A glutamate reaches out from a strand of this DUF2283 domain-containing protein, offering its negative charge to an approaching binder. It shares the site with other acidic residues, a pair of tyrosines and loops bearing valine, isoleucine and proline. Here a series of nanobody variants is ranked against that surface. All structures and changes in binding come from computation, with none measured in an experiment.

The target sequence: MEMRIEIDKEVDAAYIYFKEISPGEVKKTISLNESINIDLDKDGKTIGIEILDASENLPISALKSLKANN

The starting nanobody, 119 residues long: DVQLVESGGGLVQAGGSLRLSCAASGFTFSYRRMYWGRQAPGKGREWVSGISPSSDKTAYASSVKGRFTISRDNAKNTLYLQMNNLKPEDTALYYCAKQTLSEGFHLYWGQGTQVTVSS

Predicted complex (target, then binder):
Amino acid sequence: MEMRIEIDKEVDAAYIYFKEISPGEVKKTISLNESINIDLDKDGKTIGIEILDASENLPISALKSLKANN
Amino acid sequence: DVQLVESGGGLVQAGGSLRLSCAASGFTFSYRRMYWGRQAPGKGREWVSGISPSSDKTAYASSVKGRFTISRDNAKNTLYLQMNNLKPEDTALYYCAKQTLSEGFHLYWGQGTQVTVSS
Repeated sequence: MEMRIEIDKEVDAAYIYFKEISPGEVKKTISLNESINIDLDKDGKTIGIEILDASENLPISALKSLKANN
Repeated sequence: DVQLVESGGGLVQAGGSLRLSCAASGFTFSYRRMYWGRQAPGKGREWVSGISPSSDKTAYASSVKGRFTISRDNAKNTLYLQMNNLKPEDTALYYCAKQTLSEGFHLYWGQGTQVTVSS
């Protein structure tokens, strides 16, 4: 599976997957700030990044591409 | 079937407190990041607070920080929001939500519980 980014347009949130994520695989979360969470597996590897308030925290060009494709 | 059932809303005077509950079923609650959101009349839904699966990280919208506290009891499959020092602008339908990652990214929302704060 390739790295991908998905957006939930209804709540203006995005998620960057570095791999497919199975239930229970997120073991630790590091908060960069109130809007950005970094998810780690049991080995400390980064498996995803959650971006809340995506319209405020992503460049407009990225938002246009993501919302058009979703 | 996934269900999120909010309760604890009501009418309260400004400065008062309420505690919301969200009973969860149909999924492994302890695996999921959970959220509270709200929708005021005539406005879109907004994020209020979030909590990690093990409760080690919490986050709040700036408008509620210091007044609201999110918590969870994984043994009871229940999410909570303690709301203190309520203001009229907190009037909204309050929803809990679960994160979904393994089936594509999105939030699954409950049906909501009404909170009305009178001046």

That glutamate is the target's E50. At the start, it takes hydrogen bonds from the binder's Y35 and Q99, while the binder's R33 forms salt bridges with both it and target D39. In CDR3, the nanobody's third binding loop, L101 and F105 rest against the target's Y15 and Y17. Each trial mutates the best design so far, called the template, and is compared with it.

What does S102R do in CDR3? Predicted affinity is lower. The serine rests against the target's P23, but the arginine variant cannot be placed reliably on the target, so there are no new contacts to explain the loss. The starting design remains the template.

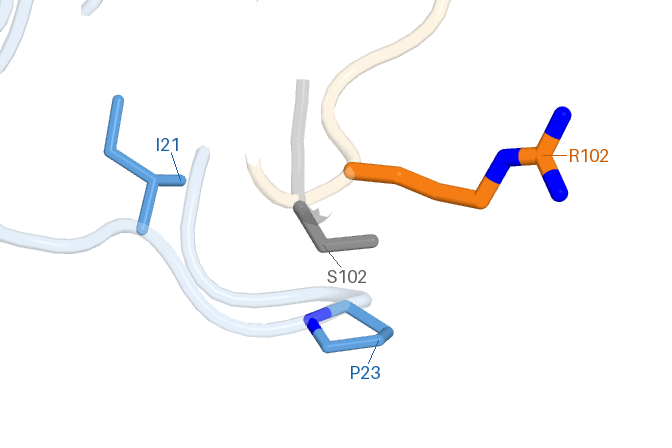
S102R is shown near target I21 and P23, with the old side chain in gray, the new one in orange and target residues in blue. In every panel, a dashed line is a polar contact in that particular model; a bond that most other predictions lack is treated as absent in the text.

How about R33Y in CDR1 with L107H in CDR3? The pair is predicted to weaken binding. In the template, R33 pairs with the target's D39 and E50, while L107 touches target V11 and hydrogen-bonds through its backbone to D8. The variant's position is uncertain. Tyrosine cannot replace a positive charge and histidine is more polar than leucine, so either could be costly. Neither is kept.

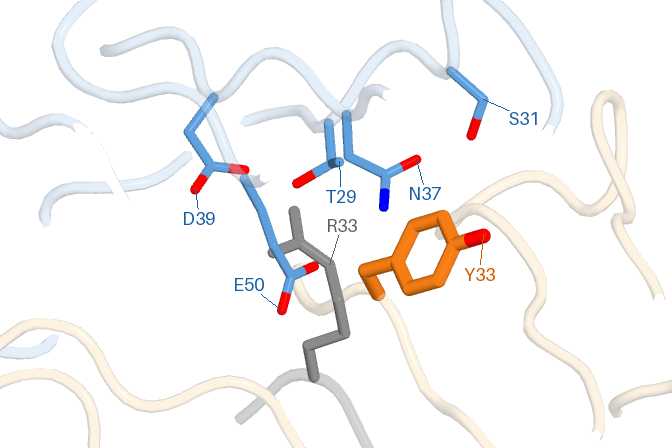
R33Y is shown with target N37, D39 and E50.

What happens with R32S in CDR1 and S54A in CDR2? Predicted affinity is much higher, and this becomes the template. Position 32 has no steady contact before or after, and position 54 goes from none to grazing the target's K27. Elsewhere, the binder's W47 gains a hydrogen bond to target D53, its D56 gains one to the backbone of target T29, and its K65 settles against target E34. The benefit may be indirect, through how the loops sit, and cannot be assigned to either mutation alone.

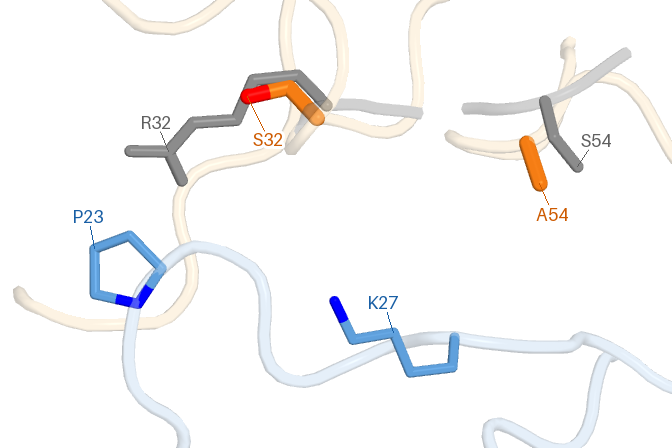
R32S and S54A are shown with target P23 and K27.

How do Y31I and R33H fare together in CDR1? They are computed to be strongly unfavorable and are dropped. The template's Y31 lies against target P23 and G24, and its R33 now hydrogen-bonds to target T29 besides making its salt bridges. No dependable model of the variant complex emerges. Histidine is shorter than arginine and mostly uncharged, which makes lost charge pairing a plausible cause, though Y31I may contribute.

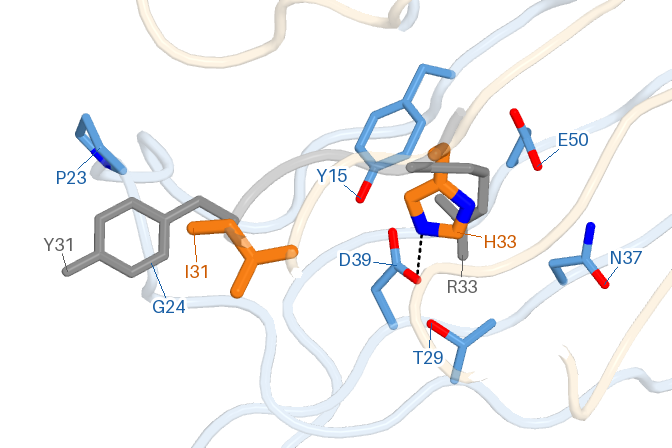
Y31I and R33H appear with target P23, G24, T29, D39 and E50.

What comes of S52Y and K57T in CDR2? Binding is predicted to weaken, so the template stays. Where the serine only grazes target T29, the tyrosine presses against it and hydrogen-bonds to N37 and E50. The threonine keeps the lysine's contact with T29 and adds a bond to its backbone. However, the binder's D56 and Y60 lose their bonds to target T29 and E34, and its Y35 loses packing against E50. The large ring may win its contacts at its neighbors' expense.

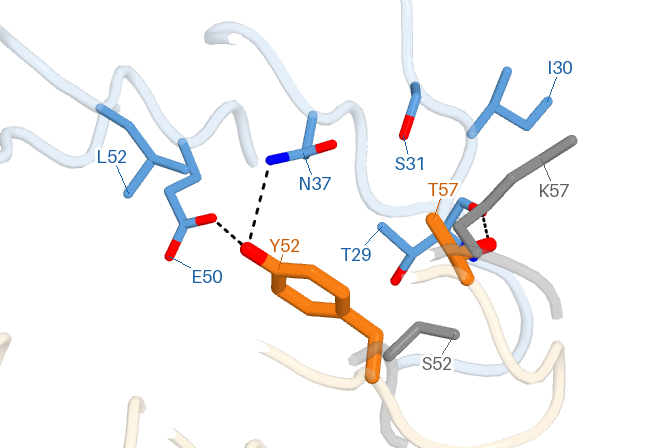
S52Y and K57T are shown with target T29, N37 and E50.

What do S102T and L107Y do in CDR3? Predicted affinity is about the same, and neither is carried forward. The threonine keeps the contact with target P23 and adds S22. The tyrosine keeps the leucine's contacts, spreads over target D8 and A13, and hydrogen-bonds to E50. Although some packing is gained elsewhere, the binder's R45 loses a salt bridge to target E10 and its W47 loses the bond to target D53, so the changes may cancel.

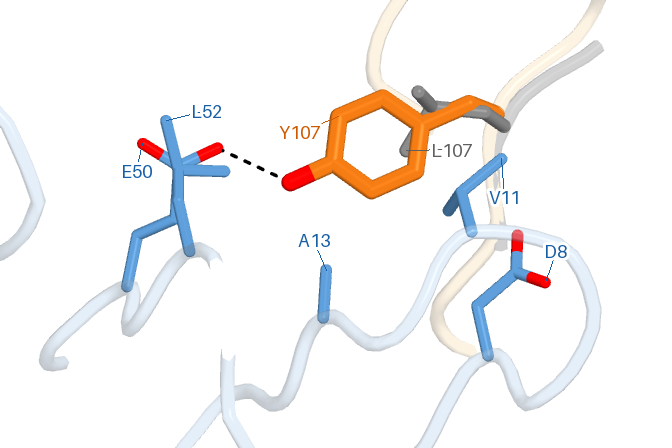
L107Y is shown with target D8, V11, A13 and E50.

And R33D in CDR1 with L107F in CDR3? This pair is predicted to weaken binding sharply and is discarded. Without a reliable placement, the fate of the leucine's contacts with target D8 and V11 is unknown. The aspartate puts a negative charge where the arginine pairs with target D39 and E50, so repulsion is a likely contributor.

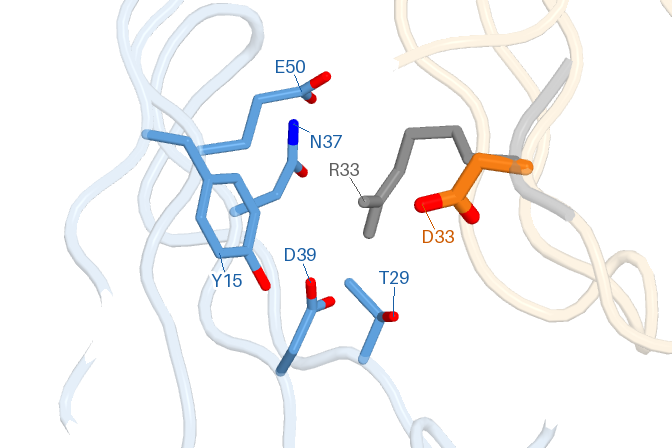
R33D, laid onto the template's pose, is shown with target T29, D39 and E50.

Where do S32Y in CDR1 and S102D in CDR3 lead? They are computed to be favorable, and both enter the template. The tyrosine brushes the target's P23, where its predecessor has no steady contact, and the aspartate rests on that proline just as the serine it replaces does. Such small differences do not explain the gain.

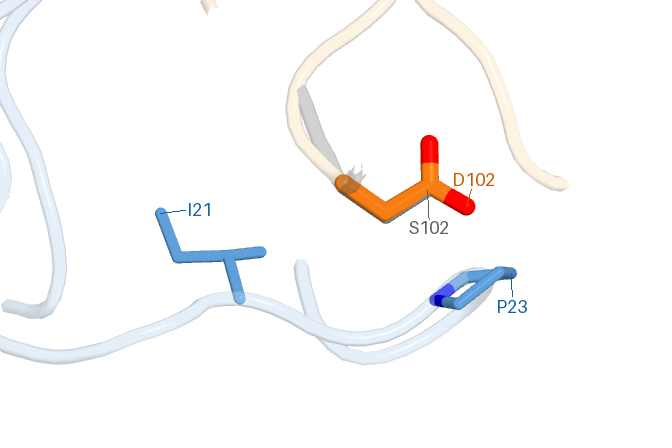
S102D is shown beside target I21 and P23.

What about Y35K in CDR1 with G104W in CDR3? Predicted affinity is higher, making this the new template. The tyrosine's hydrogen bond and packing with target E50 give way to a lysine salt bridge, while the tryptophan, like the glycine, only skims target E6 and Y17. Among other shifts, the binder's Q99 and Y60 lose their bonds to target E50 and E34. Another positive charge beside E50 is an appealing explanation, but this trial does not separate the two mutations.

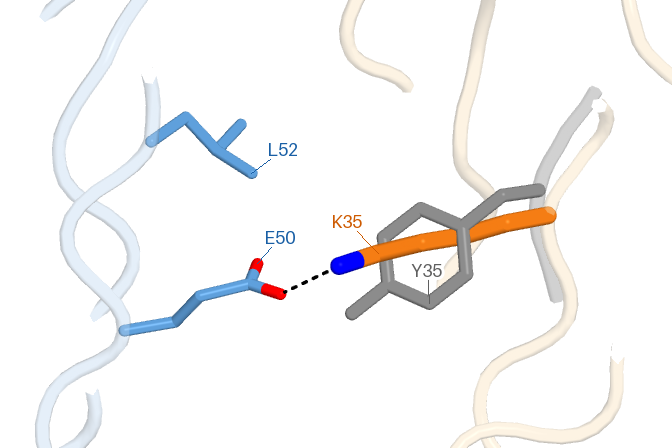
Y35K is shown with target E50 and L52.

What does K57A do on its own in CDR2? It is predicted to strengthen binding and joins the template. The alanine still touches target T29. The binder's S52 and D56 now rest on T29 as well, and D56 also meets target K28, although the binder's R33 gives up its hydrogen bond to T29. Trimming a long, positive side chain may let the loop settle closer to a strand that carries lysines of its own.

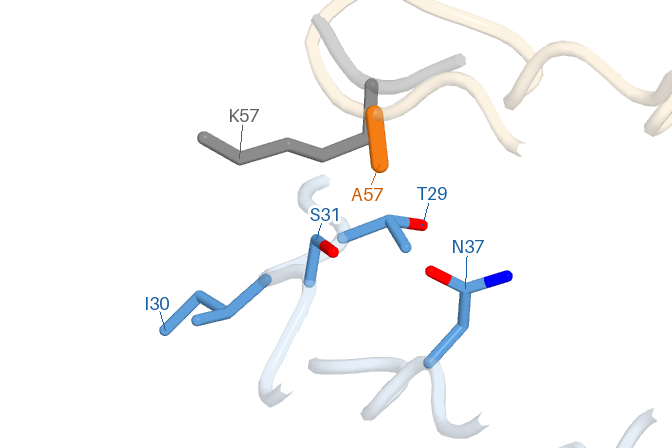
K57A is shown with the target's T29, I30, S31 and N37.

How do Y31S in CDR1 and P53T in CDR2 compare? Predicted binding is essentially unchanged, and so the template stands. The serine keeps the tyrosine's contact with target P23 but loses G24, while the binder's Y32 leans onto P23. The threonine trades the proline's packing against target V26 for a hydrogen bond to its backbone. These look like even exchanges.

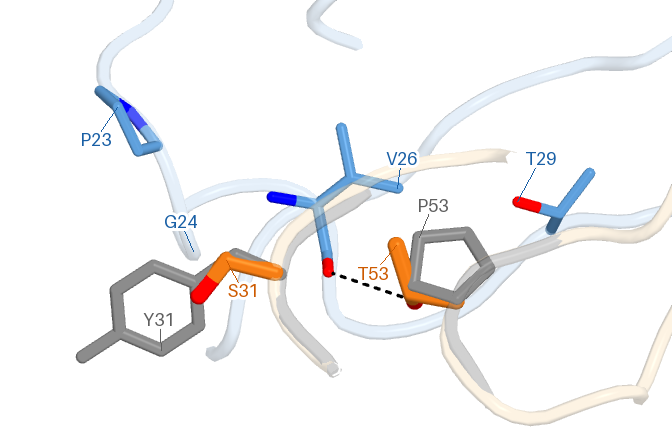
Y31S and P53T appear with target P23, G24 and V26.

What follows from Y31D in CDR1 and D102G in CDR3? The pair is computed to be neutral and is not adopted. The new aspartate touches target P23 and G24 as the tyrosine does. The glycine lets go of P23 and only grazes target R4 and I21, but the binder's Y32 closes onto the proline, perhaps making up the difference.

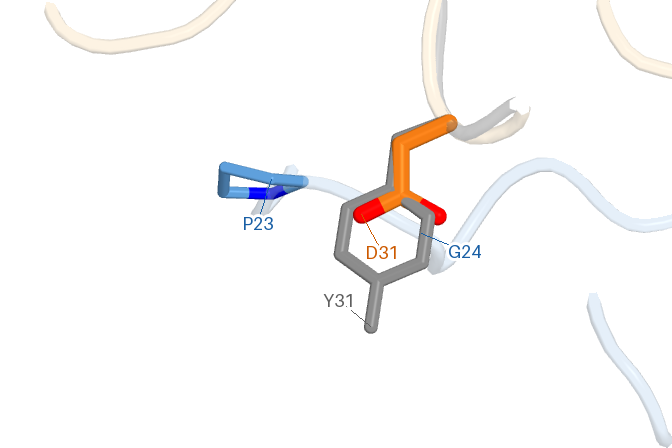
Y31D is shown beside target P23 and G24.

How does S52Q fare in CDR2? Predicted affinity is lower, so the serine stays. Both side chains touch target T29, but with glutamine the binder's P53 loses contact with target V26, and its D56 with target K28. As with the earlier tyrosine here, a larger residue seems to disturb the fit of the surrounding loop.

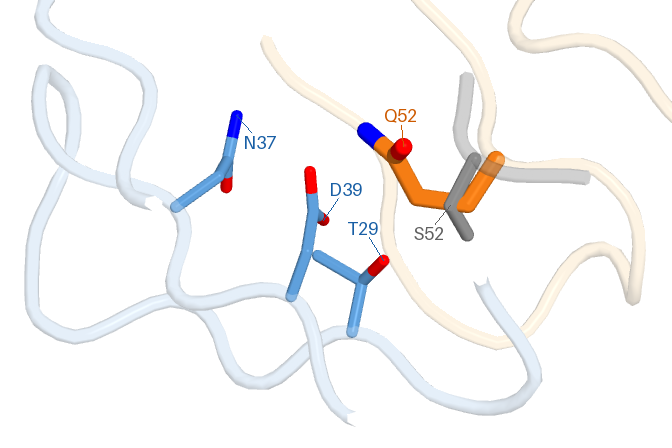
S52Q is shown with target T29, N37 and D39.

What about Y31L alone in CDR1? It leaves predicted affinity about where it is, and the template keeps its tyrosine. Leucine covers the same target residues, P23 and G24, and the binder's Y32 again settles on P23. An aromatic ring appears unnecessary at position 31.

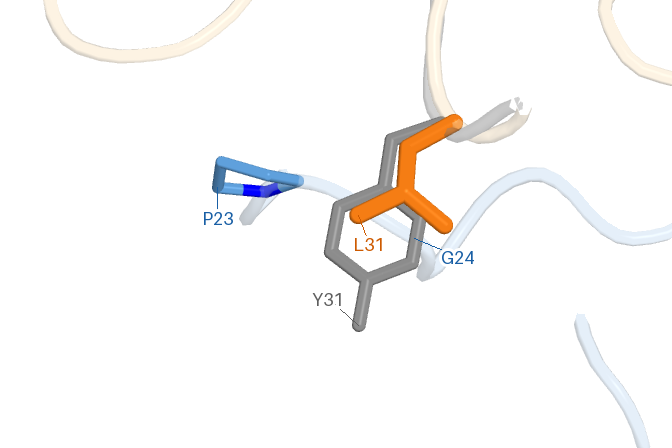
Y31L is shown beside target P23 and G24.

What happens when L101N accompanies D102G in CDR3? The combination is computed to be unfavorable and is set aside. Asparagine retains the leucine's contacts with target Y15 and I21 and its backbone bond to Y17, while the glycine swaps contact with target P23 for a backbone bond to R4. Since D102G is tolerated alongside Y31D, suspicion falls on the asparagine, whose polar amide probably suits this hydrophobic patch less well.

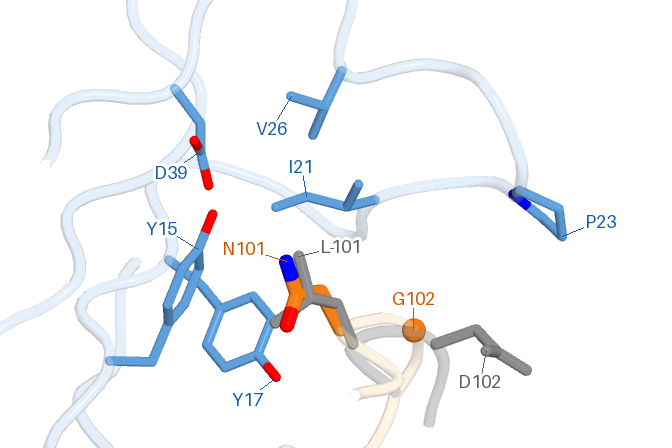
L101N and D102G appear with target Y15, Y17, I21 and P23.

And Y31D in CDR1 with W104G in CDR3? There is no appreciable change in predicted binding, and the template holds. The aspartate keeps the contacts with target P23 and G24, and the binder's Y32 moves against P23. Glycine skims target E6 and Y17, much as the tryptophan skims those residues and R4. The ring's apparent dispensability suggests that Y35K supplies the earlier gain it shares with G104W.

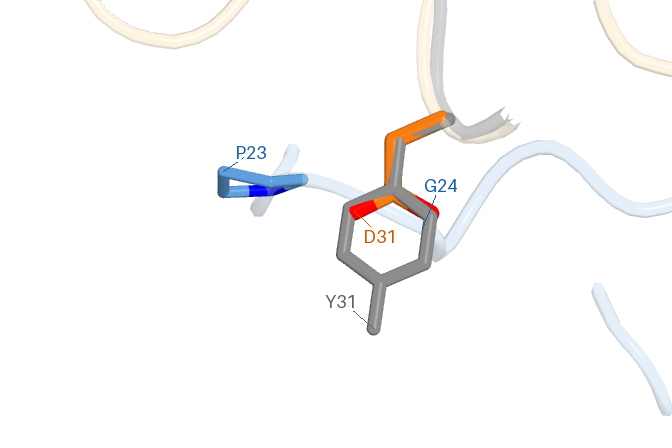
Y31D is shown with the target's P23 and G24.

What if Y31D is paired with W104A instead? Predicted affinity again matches that of the template, which is retained. The CDR1 contacts with target P23 and G24 follow the previous trial, and alanine makes only glancing contact with target E6 and Y17. Side-chain size seems to matter little at binder position 104.

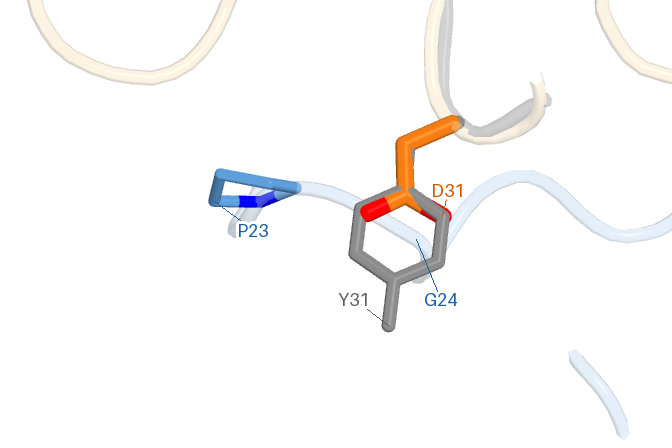
Y31D is drawn next to target P23 and G24.

How do D102G and L107Y work together in CDR3? They are predicted to weaken binding, and neither is kept. The glycine leaves target P23 and merely brushes R4 and Y17. The tyrosine preserves the leucine's contact with target V11, adding a backbone bond to D8 and a hydrogen bond to E50. The binder's Q99 also regains its bond to E50, while its R45 loses packing against target E10. Each mutation has appeared in a neutral pair, and the contacts do not explain why this pairing does worse.

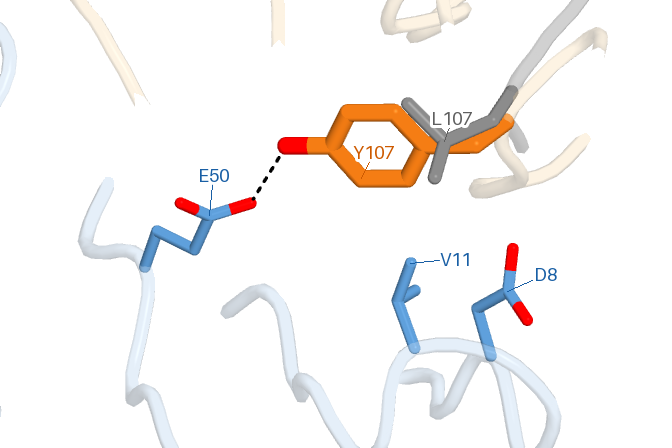
L107Y is shown with target D8, V11 and E50.

What do R33N in CDR1 and S52M in CDR2 do? Predicted affinity is far lower, and the template is unchanged. The variant yields no trustworthy arrangement on the target. Asparagine lacks the charge behind the arginine's salt bridges to target D39 and E50, and methionine adds bulk where the serine sits against target T29. Both could hurt, in line with the other substitutions at these positions.

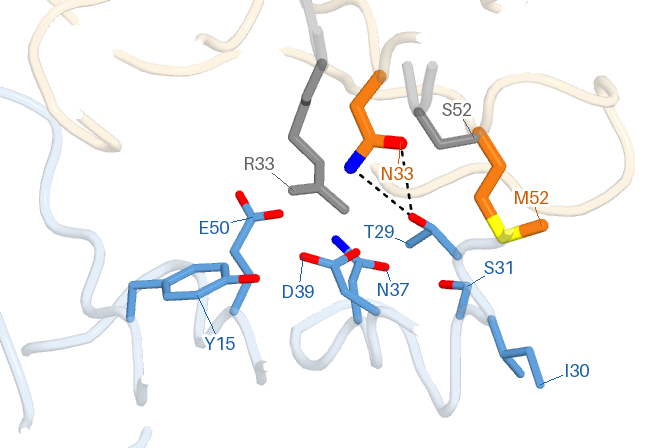
R33N and S52M appear with target T29, N37, D39 and E50.

The best design of the series is the template as it stands after K57A. It differs from the start by R32Y, Y35K, S54A, K57A, S102D and G104W, its predicted affinity is much higher, and its interface is modelled with confidence.

Its sequence: DVQLVESGGGLVQAGGSLRLSCAASGFTFSYYRMKWGRQAPGKGREWVSGISPASDATAYASSVKGRFTISRDNAKNTLYLQMNNLKPEDTALYYCAKQTLDEWFHLYWGQGTQVTVSS

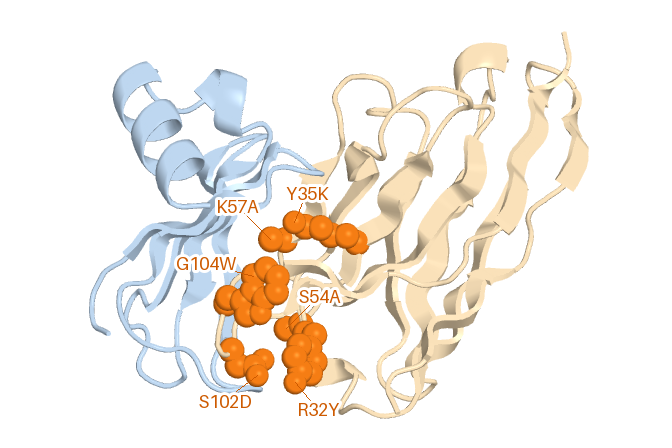
The whole final complex shows the target in pale blue and the binder in pale orange, with side chains that differ from the start as orange spheres.

The predictions favor a binder that meets this target's acidic residues with positive charge: arginine at 33 for D39 and E50, and probably lysine at 35 for E50. The framework's R45 and K65 extend the pattern to target E10 and E34. Hydrophobic contacts carry much of the rest. Leucine at 101 appears to suit target Y15 and I21, and the binder's W47, L107 and W109 gather around target V11. The binder's F105, never varied here, lies across target A13, A14, Y15 and Y17, with backbone bonds to E6 and Y17. In CDR2, small side chains at 52 and 57 are favored, apparently letting the binder's D56 lie against target K28 and T29. Binder positions 31 and 104 accept a range of residues.

The predictions argue against replacing the binder's R33, since every variant that does so ranks lower, although each also carries a second mutation. They also disfavor bulk at 52, arginine at 102 and probably a polar side chain at 101. Extra hydrogen bonds to target E50 are not enough in themselves: the variants that reach it with a tyrosine at 52 or 107 give up contacts elsewhere and gain no predicted affinity.